The starting design is a 72-residue minibinder that rests its second and third helices against strands and loops of its target, a Peptidase A2 domain-containing protein from Thermoprotei.

Target sequence: MFSYVNVRGRYYPMIPVAIRGRYVTKLYALVDSGATVSLFHISVADDAGIDLRDAEREYLAGVGGYVLAYIKKEVEVEIEGLGKLKVPVAFTEYITSDLAILGRQGFFEQFEIVFREWRRELELRPRTNI

Starting binder: MTKVERMRAYIAQIRKLKQEAPGDTVALEAVKKQMMDLGFEYHDEIKANGGDEAKGRLLFALVREFMNIFNQ

Structure prediction before any mutation:
Amino acid sequence: MFSYVNVRGRYYPMIPVAIRGRYVTKLYALVDSGATVSLFHISVADDAGIDLRDAEREYLAGVGGYVLAYIKKEVEVEIEGLGKLKVPVAFTEYITSDLAILGRQGFFEQFEIVFREWRRELELRPRTNI
Amino acid sequence: MTKVERMRAYIAQIRKLKQEAPGDTVALEAVKKQMMDLGFEYHDEIKANGGDEAKGRLLFALVREFMNIFNQ
Repeated sequence: MFSYVNVRGRYYPMIPVAIRGRYVTKLYALVDSGATVSLFHISVADDAGIDLRDAEREYLAGVGGYVLAYIKKEVEVEIEGLGKLKVPVAFTEYITSDLAILGRQGFFEQFEIVFREWRRELELRPRTNI
Repeated sequence: MTKVERMRAYIAQIRKLKQEAPGDTVALEAVKKQMMDLGFEYHDEIKANGGDEAKGRLLFALVREFMNIFNQ
């Protein structure tokens, strides 16, 4: 169970995550069903010591056009109460440095996600095999 | 030719392919790969020369134009 985060007077479904590479860096990430892939500013990779030299490069489509991103297929993401996950993540310098998004690929697929907008809370339920 | 001119040539090429052989997925994908690879090279050049924002915006506008045609 996670409460929404107040960012400059607006409440967003953001959760605290730890990105684990050679180092651990912690941030809040928006849980966004409108995003195909998880997207973080490239400084998150730098802070976590994630090596992008072997990353595939891709132009990712988004609102307003395309941006160049570096794709890591298995980024270790830790979420309190849910443990460590392997998530594909795109890193780009062409977003605001405080934007971090958990998208559908590899993340939404692992959970049933409940948004309770009137309570400003969300819940991540481990996926059942139904 | 400059990288920008070459990217514009790939835009013209994908437009012609879509008009003349829209079902030739092998040719379409080959042109897309060439355009994307060139885009990566130009991005590297921009960063090596101080990260010019106007050139970066032009690069992404050219990629968008190409992909709009490629996707129909």

All structures and binding outcomes here are computed estimates, and none has been measured.

From helix 2, the binder's Met36, Gly39, Phe40 and His43 meet a patch formed by target Tyr59, Leu68 and Tyr94, while its Asp44 and Lys47 make salt bridges. From helix 3, its Phe60 joins that patch, and its Val63, Arg64 and Met67 lie against target Tyr66. Each mutant is compared with its parent, the best design so far.

What's the verdict on glycine 39 to phenylalanine with lysine 47 to histidine? The binder's Gly39 backbone hydrogen-bonds to target Tyr59, and its Lys47 pairs with target Glu93. Unfavorable: predicted binding is weaker. No reliable pose emerges. Crowding at Tyr59 or a lost charge pair could be responsible.

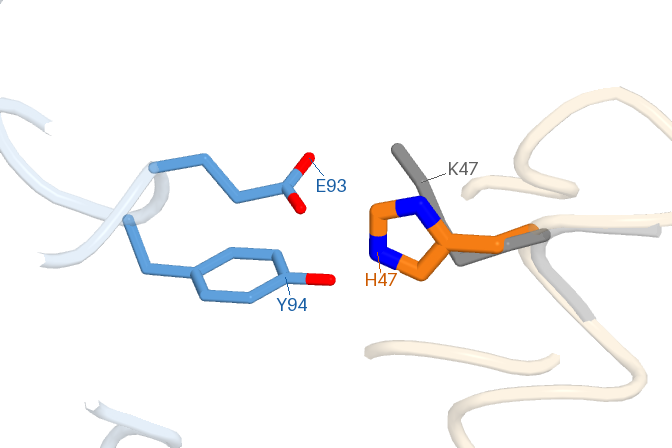
Lysine 47 to histidine is laid onto the parent's pose near target Glu93 and Tyr94, with the old side chain gray, the new one orange and target residues blue. The close-ups each come from a single predicted structure, whose polar contacts are dashed; the description keeps to bonds found in a majority of the models.

Does phenylalanine 40 to isoleucine make the binder less effective? The ring lies across target Arg57, Glu58, Tyr59 and Leu68. No, it is predicted to be far more effective. Isoleucine keeps all those contacts except Glu58, while binder Phe60 lets go of target Val67 and Leu68. A compact, branched side chain probably fits these strands more comfortably. This mutant becomes the parent.

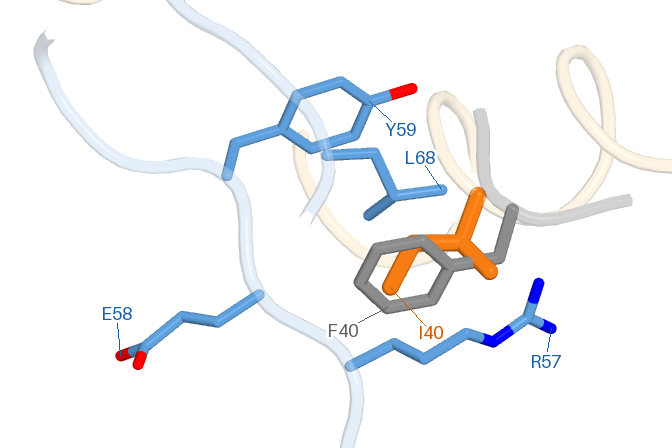
Phenylalanine 40 to isoleucine is shown against target Arg57, Glu58, Tyr59 and Leu68.

Does aspartate 44 to glutamate, with asparagine 71 to glycine, make the binder stick better? The aspartate pairs with target Arg57, and the asparagine, at the end of helix 3, grazes target Tyr66. No, modelled binding is far worse, with no dependable pose. The longer acid may misplace its charge, or glycine may loosen the helix.

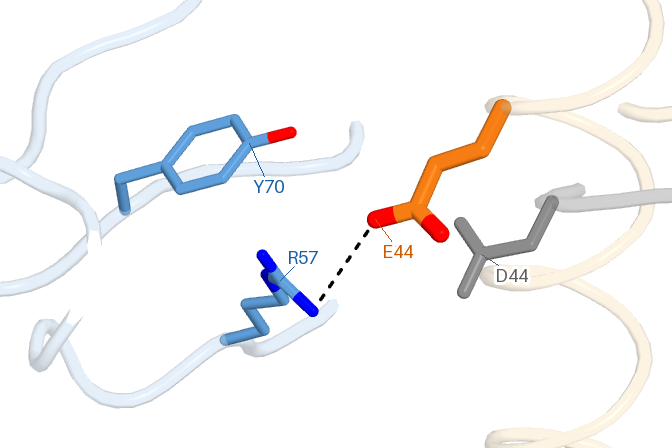
Aspartate 44 to glutamate appears beside target Arg57 and Tyr70.

How does binding fare with methionine 36 to tyrosine plus phenylalanine 60 to tryptophan? Both original residues touch target Tyr59, and the phenylalanine also reaches Tyr94. Predicted binding is much weaker, and the binder's placement is uncertain. Two bulkier side chains may overcrowd Tyr59, though neither can be blamed alone.

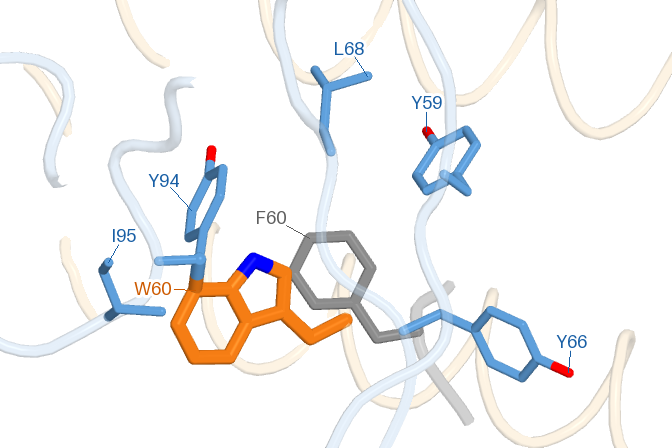
Phenylalanine 60 to tryptophan is drawn among target Tyr59, Tyr66, Leu68 and Tyr94.

Is the binder less effective with glycine 39 to aspartate? The glycine meets target Tyr59 through a backbone hydrogen bond. Yes, it is computed to be far less effective. No convincing pose is found, but a charged group so close to the tyrosine would plausibly crowd it and be costly to shield from water.

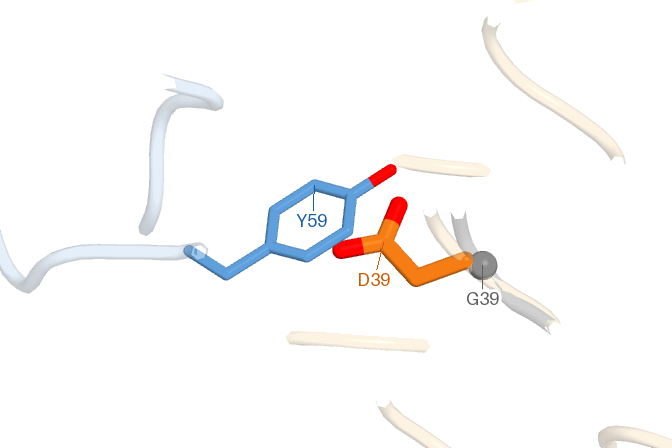
Glycine 39 to aspartate is laid onto the parent's pose beside target Tyr59.

Would isoleucine 40 to alanine improve the grip? The isoleucine nestles against target Arg57, Tyr59 and Leu68. No, expected binding falls sharply, leaving no trustworthy pose. Taken with phenylalanine's result, this suggests a preferred size: a ring is too bulky, while a methyl group leaves the space unfilled.

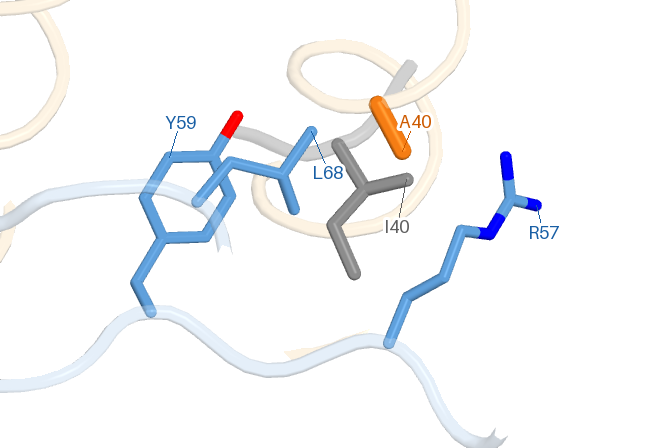
Isoleucine 40 to alanine faces target Arg57, Tyr59 and Leu68.

What should we expect from arginine 64 to histidine? This helix 3 arginine hydrogen-bonds to the backbone of target Gly64 and leans on target Tyr66. Predicted binding shows no real change. Histidine only brushes target Gly64 and Gly65. Binder Phe60 shifts toward target Gly65, and target Tyr66 loses binder Val63 but gains a hydrogen bond from binder Asn71. These changes may cancel, and the parent stays.

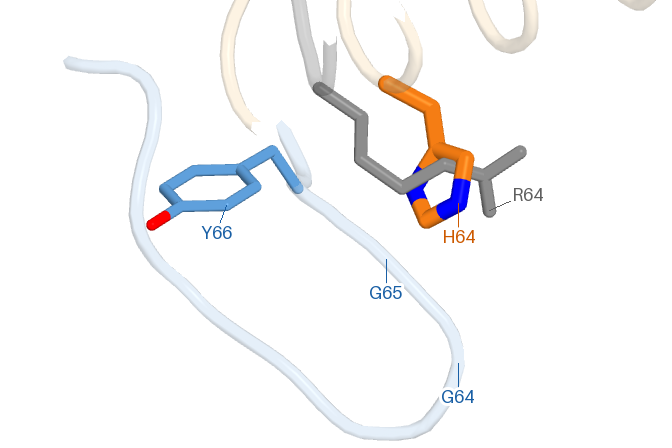
Arginine 64 to histidine is shown near target Gly64, Gly65 and Tyr66.

Does phenylalanine 60 to tyrosine weaken the binder? The parent's ring rests on target Tyr59 and Tyr94. No, it is modelled as about equally effective. Tyrosine instead hydrogen-bonds to the backbone of target Gly64 and Gly65, and binder Asn71 bonds to target Tyr66. Polar contacts seem to offset lost aromatic packing, and the mutation is not kept.

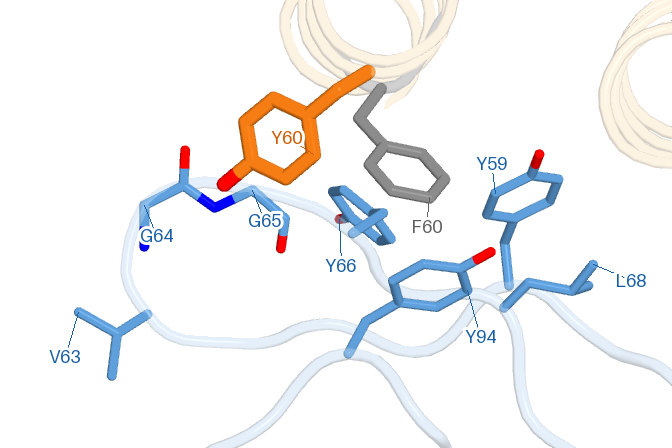
Phenylalanine 60 to tyrosine appears with target Tyr59, Gly64, Gly65 and Tyr94.

Does arginine 64 to threonine help the binder hold on? Again, the arginine touches target Gly64 and Tyr66. Yes, predicted binding improves. Threonine sits against target Gly65 and hydrogen-bonds to the Tyr66 backbone. Binder Phe60 leaves target Tyr59 and Tyr94 for Gly64 through Tyr66, and binder Val63 loses target Tyr66. A short polar side chain may reach the backbone while giving up less freedom than arginine. This mutant is the new parent.

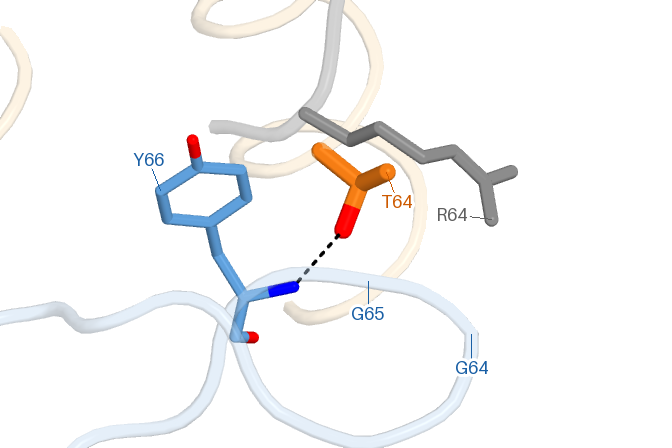
Arginine 64 to threonine is drawn beside target Gly64, Gly65 and Tyr66.

What's the verdict on aspartate 44 to glutamine? The aspartate forms the salt bridge from helix 2 to target Arg57. Unfavorable: computed binding is far weaker, without a reliable pose. Glutamine is neutral and longer. Since the mutant carrying glutamate also suffers, reach may matter along with charge.

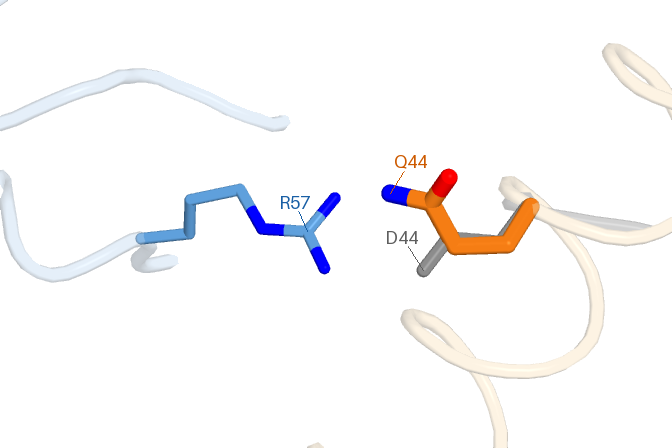
Aspartate 44 to glutamine is laid onto the parent's pose by target Arg57.

Does methionine 36 to leucine cost the binder anything? The methionine lies against target Tyr59. Yes, predicted binding drops steeply. Leucine still touches Tyr59, but the backbone hydrogen bond from binder Gly39 disappears. Flexible, unbranched methionine may accommodate the target ring in a way that leucine, and perhaps the earlier tyrosine, cannot.

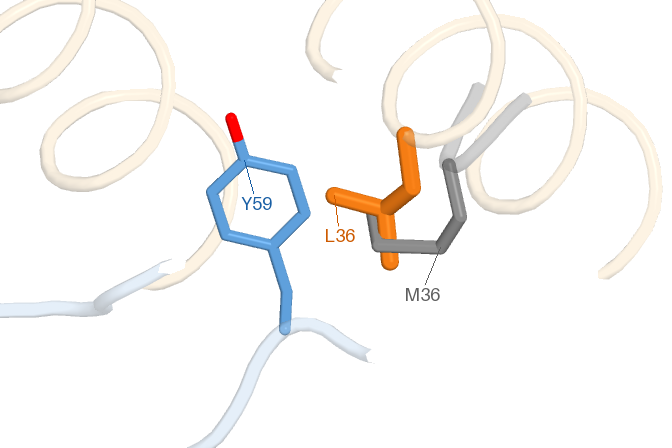
Methionine 36 to leucine is shown next to target Tyr59.

Do glutamine 34 to arginine in helix 2 and glycine 56 to isoleucine in helix 3 make the binder stick better? Neither original residue has a steady target contact. Yes, modelled binding improves. Arg34 still has no steady partner, but Ile56 meets target Tyr94, and binder Phe60 moves back onto target Tyr59, Leu68 and Tyr94. A broader hydrophobic patch is a plausible cause, although neither mutation is tested alone. Both are carried forward.

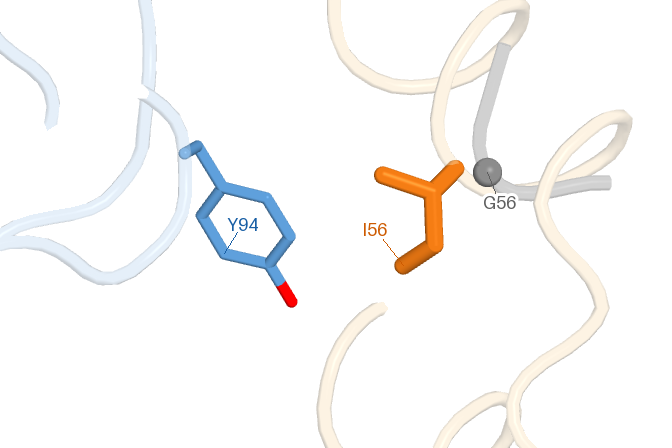
Glycine 56 to isoleucine appears beside target Tyr94.

What comes of glutamate 29 to aspartate, at a helix 2 position with no lasting target contact? Predicted binding is essentially unchanged. The shorter acid keeps the charge and likewise stays off the target, which probably explains the indifference. The parent is retained.

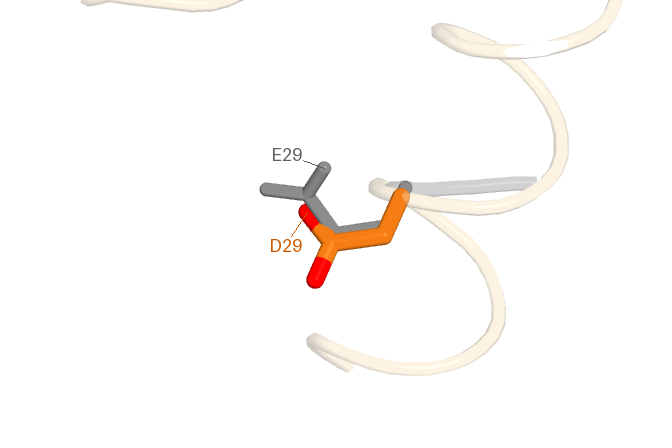
Glutamate 29 to aspartate is shown with no target residue close enough to draw.

Does glycine 39 to alanine render the binder less effective? The glycine supplies that backbone hydrogen bond to target Tyr59. No, it is expected to bind about equally well. Alanine preserves the bond and adds contact with Tyr59, so there seems to be room for a methyl group, though no clear reward. Glycine stays.

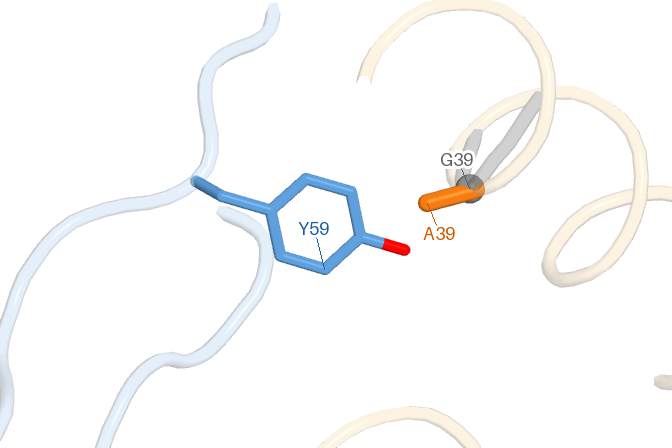
Glycine 39 to alanine is drawn against target Tyr59.

Does alanine 48 to glutamate in helix 2, with lysine 55 to alanine in helix 3, tighten binding? Neither original residue consistently touches the target. No, computed binding stays roughly where it was. The replacements make no steady contact either, suggesting that charge here matters little. Neither is kept.

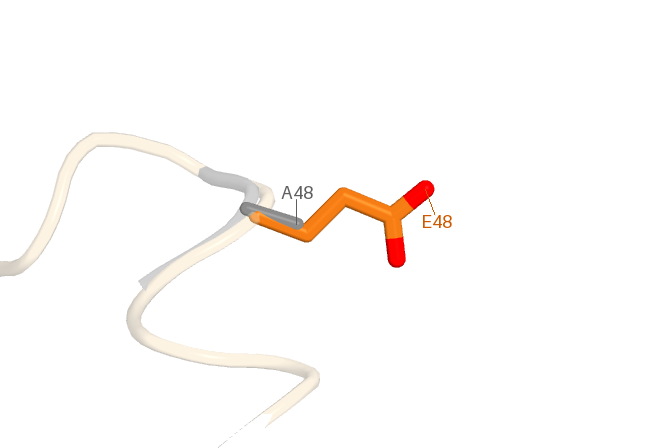
Alanine 48 to glutamate is shown without any target residue in drawing range.

What's the verdict on valine 63 to arginine with asparagine 71 to histidine? In the parent's helix 3, the valine touches target Tyr59 and Tyr66, and the asparagine hydrogen-bonds to Tyr66. Unfavorable: predicted binding is far weaker. The binder adopts a different pose, with its Arg63 paired to target Asp46 and its His71 meeting target Tyr23 and the Asp47 backbone. A long, charged side chain may suit the original tyrosine patch poorly, but either mutation could contribute.

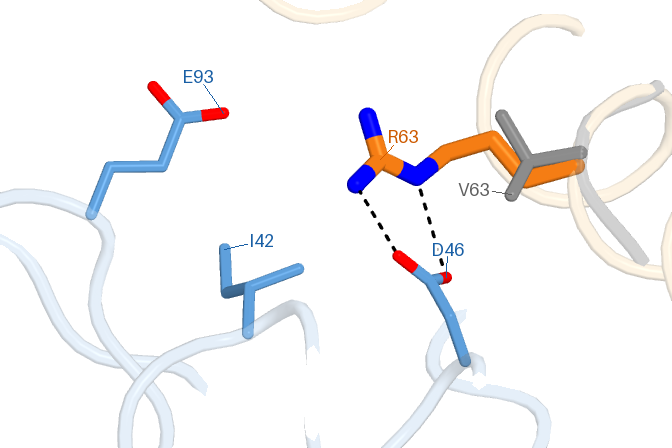
Valine 63 to arginine is shown with the parent laid onto the mutant's pose, near target Ile42, Asp46 and Glu93.

The best design combines glutamine 34 to arginine, phenylalanine 40 to isoleucine, glycine 56 to isoleucine and arginine 64 to threonine. It is predicted to bind far better than the start, with a confidently modelled interface.

Its sequence: MTKVERMRAYIAQIRKLKQEAPGDTVALEAVKKRMMDLGIEYHDEIKANGGDEAKIRLLFALVTEFMNIFNQ

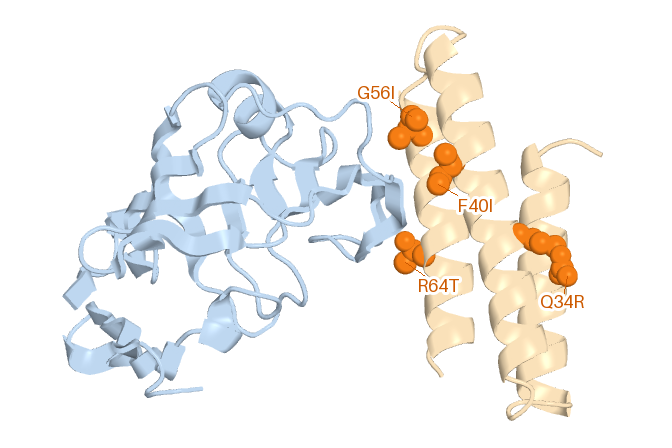
The whole final complex shows the target in pale blue and the binder in pale orange, with side chains that differ from the start as orange spheres.

Against this target, the predictions favor closely fitted hydrophobic side chains over target Tyr59, Leu68 and Tyr94. On the binder, that means flexible methionine at 36, glycine or alanine at 39, medium-sized isoleucine at 40, phenylalanine at 60 (tyrosine is tolerated) and probably isoleucine at 56. Binder Val63 and Met67 cover target Tyr66.

Around this core, the favored design hydrogen-bonds through His43 to target Tyr94 and through short, polar Thr64 and Asn71 to target Tyr66. Its Asp44 and Lys47 pair with target Arg57 and Glu93. The predictions argue against charge or bulk at binder position 39, a ring or a mere methyl group at 40, leucine at 36 and glutamine at 44. Less certainly, since they come with other mutations, tryptophan at 60 and arginine at 63 are also disfavored.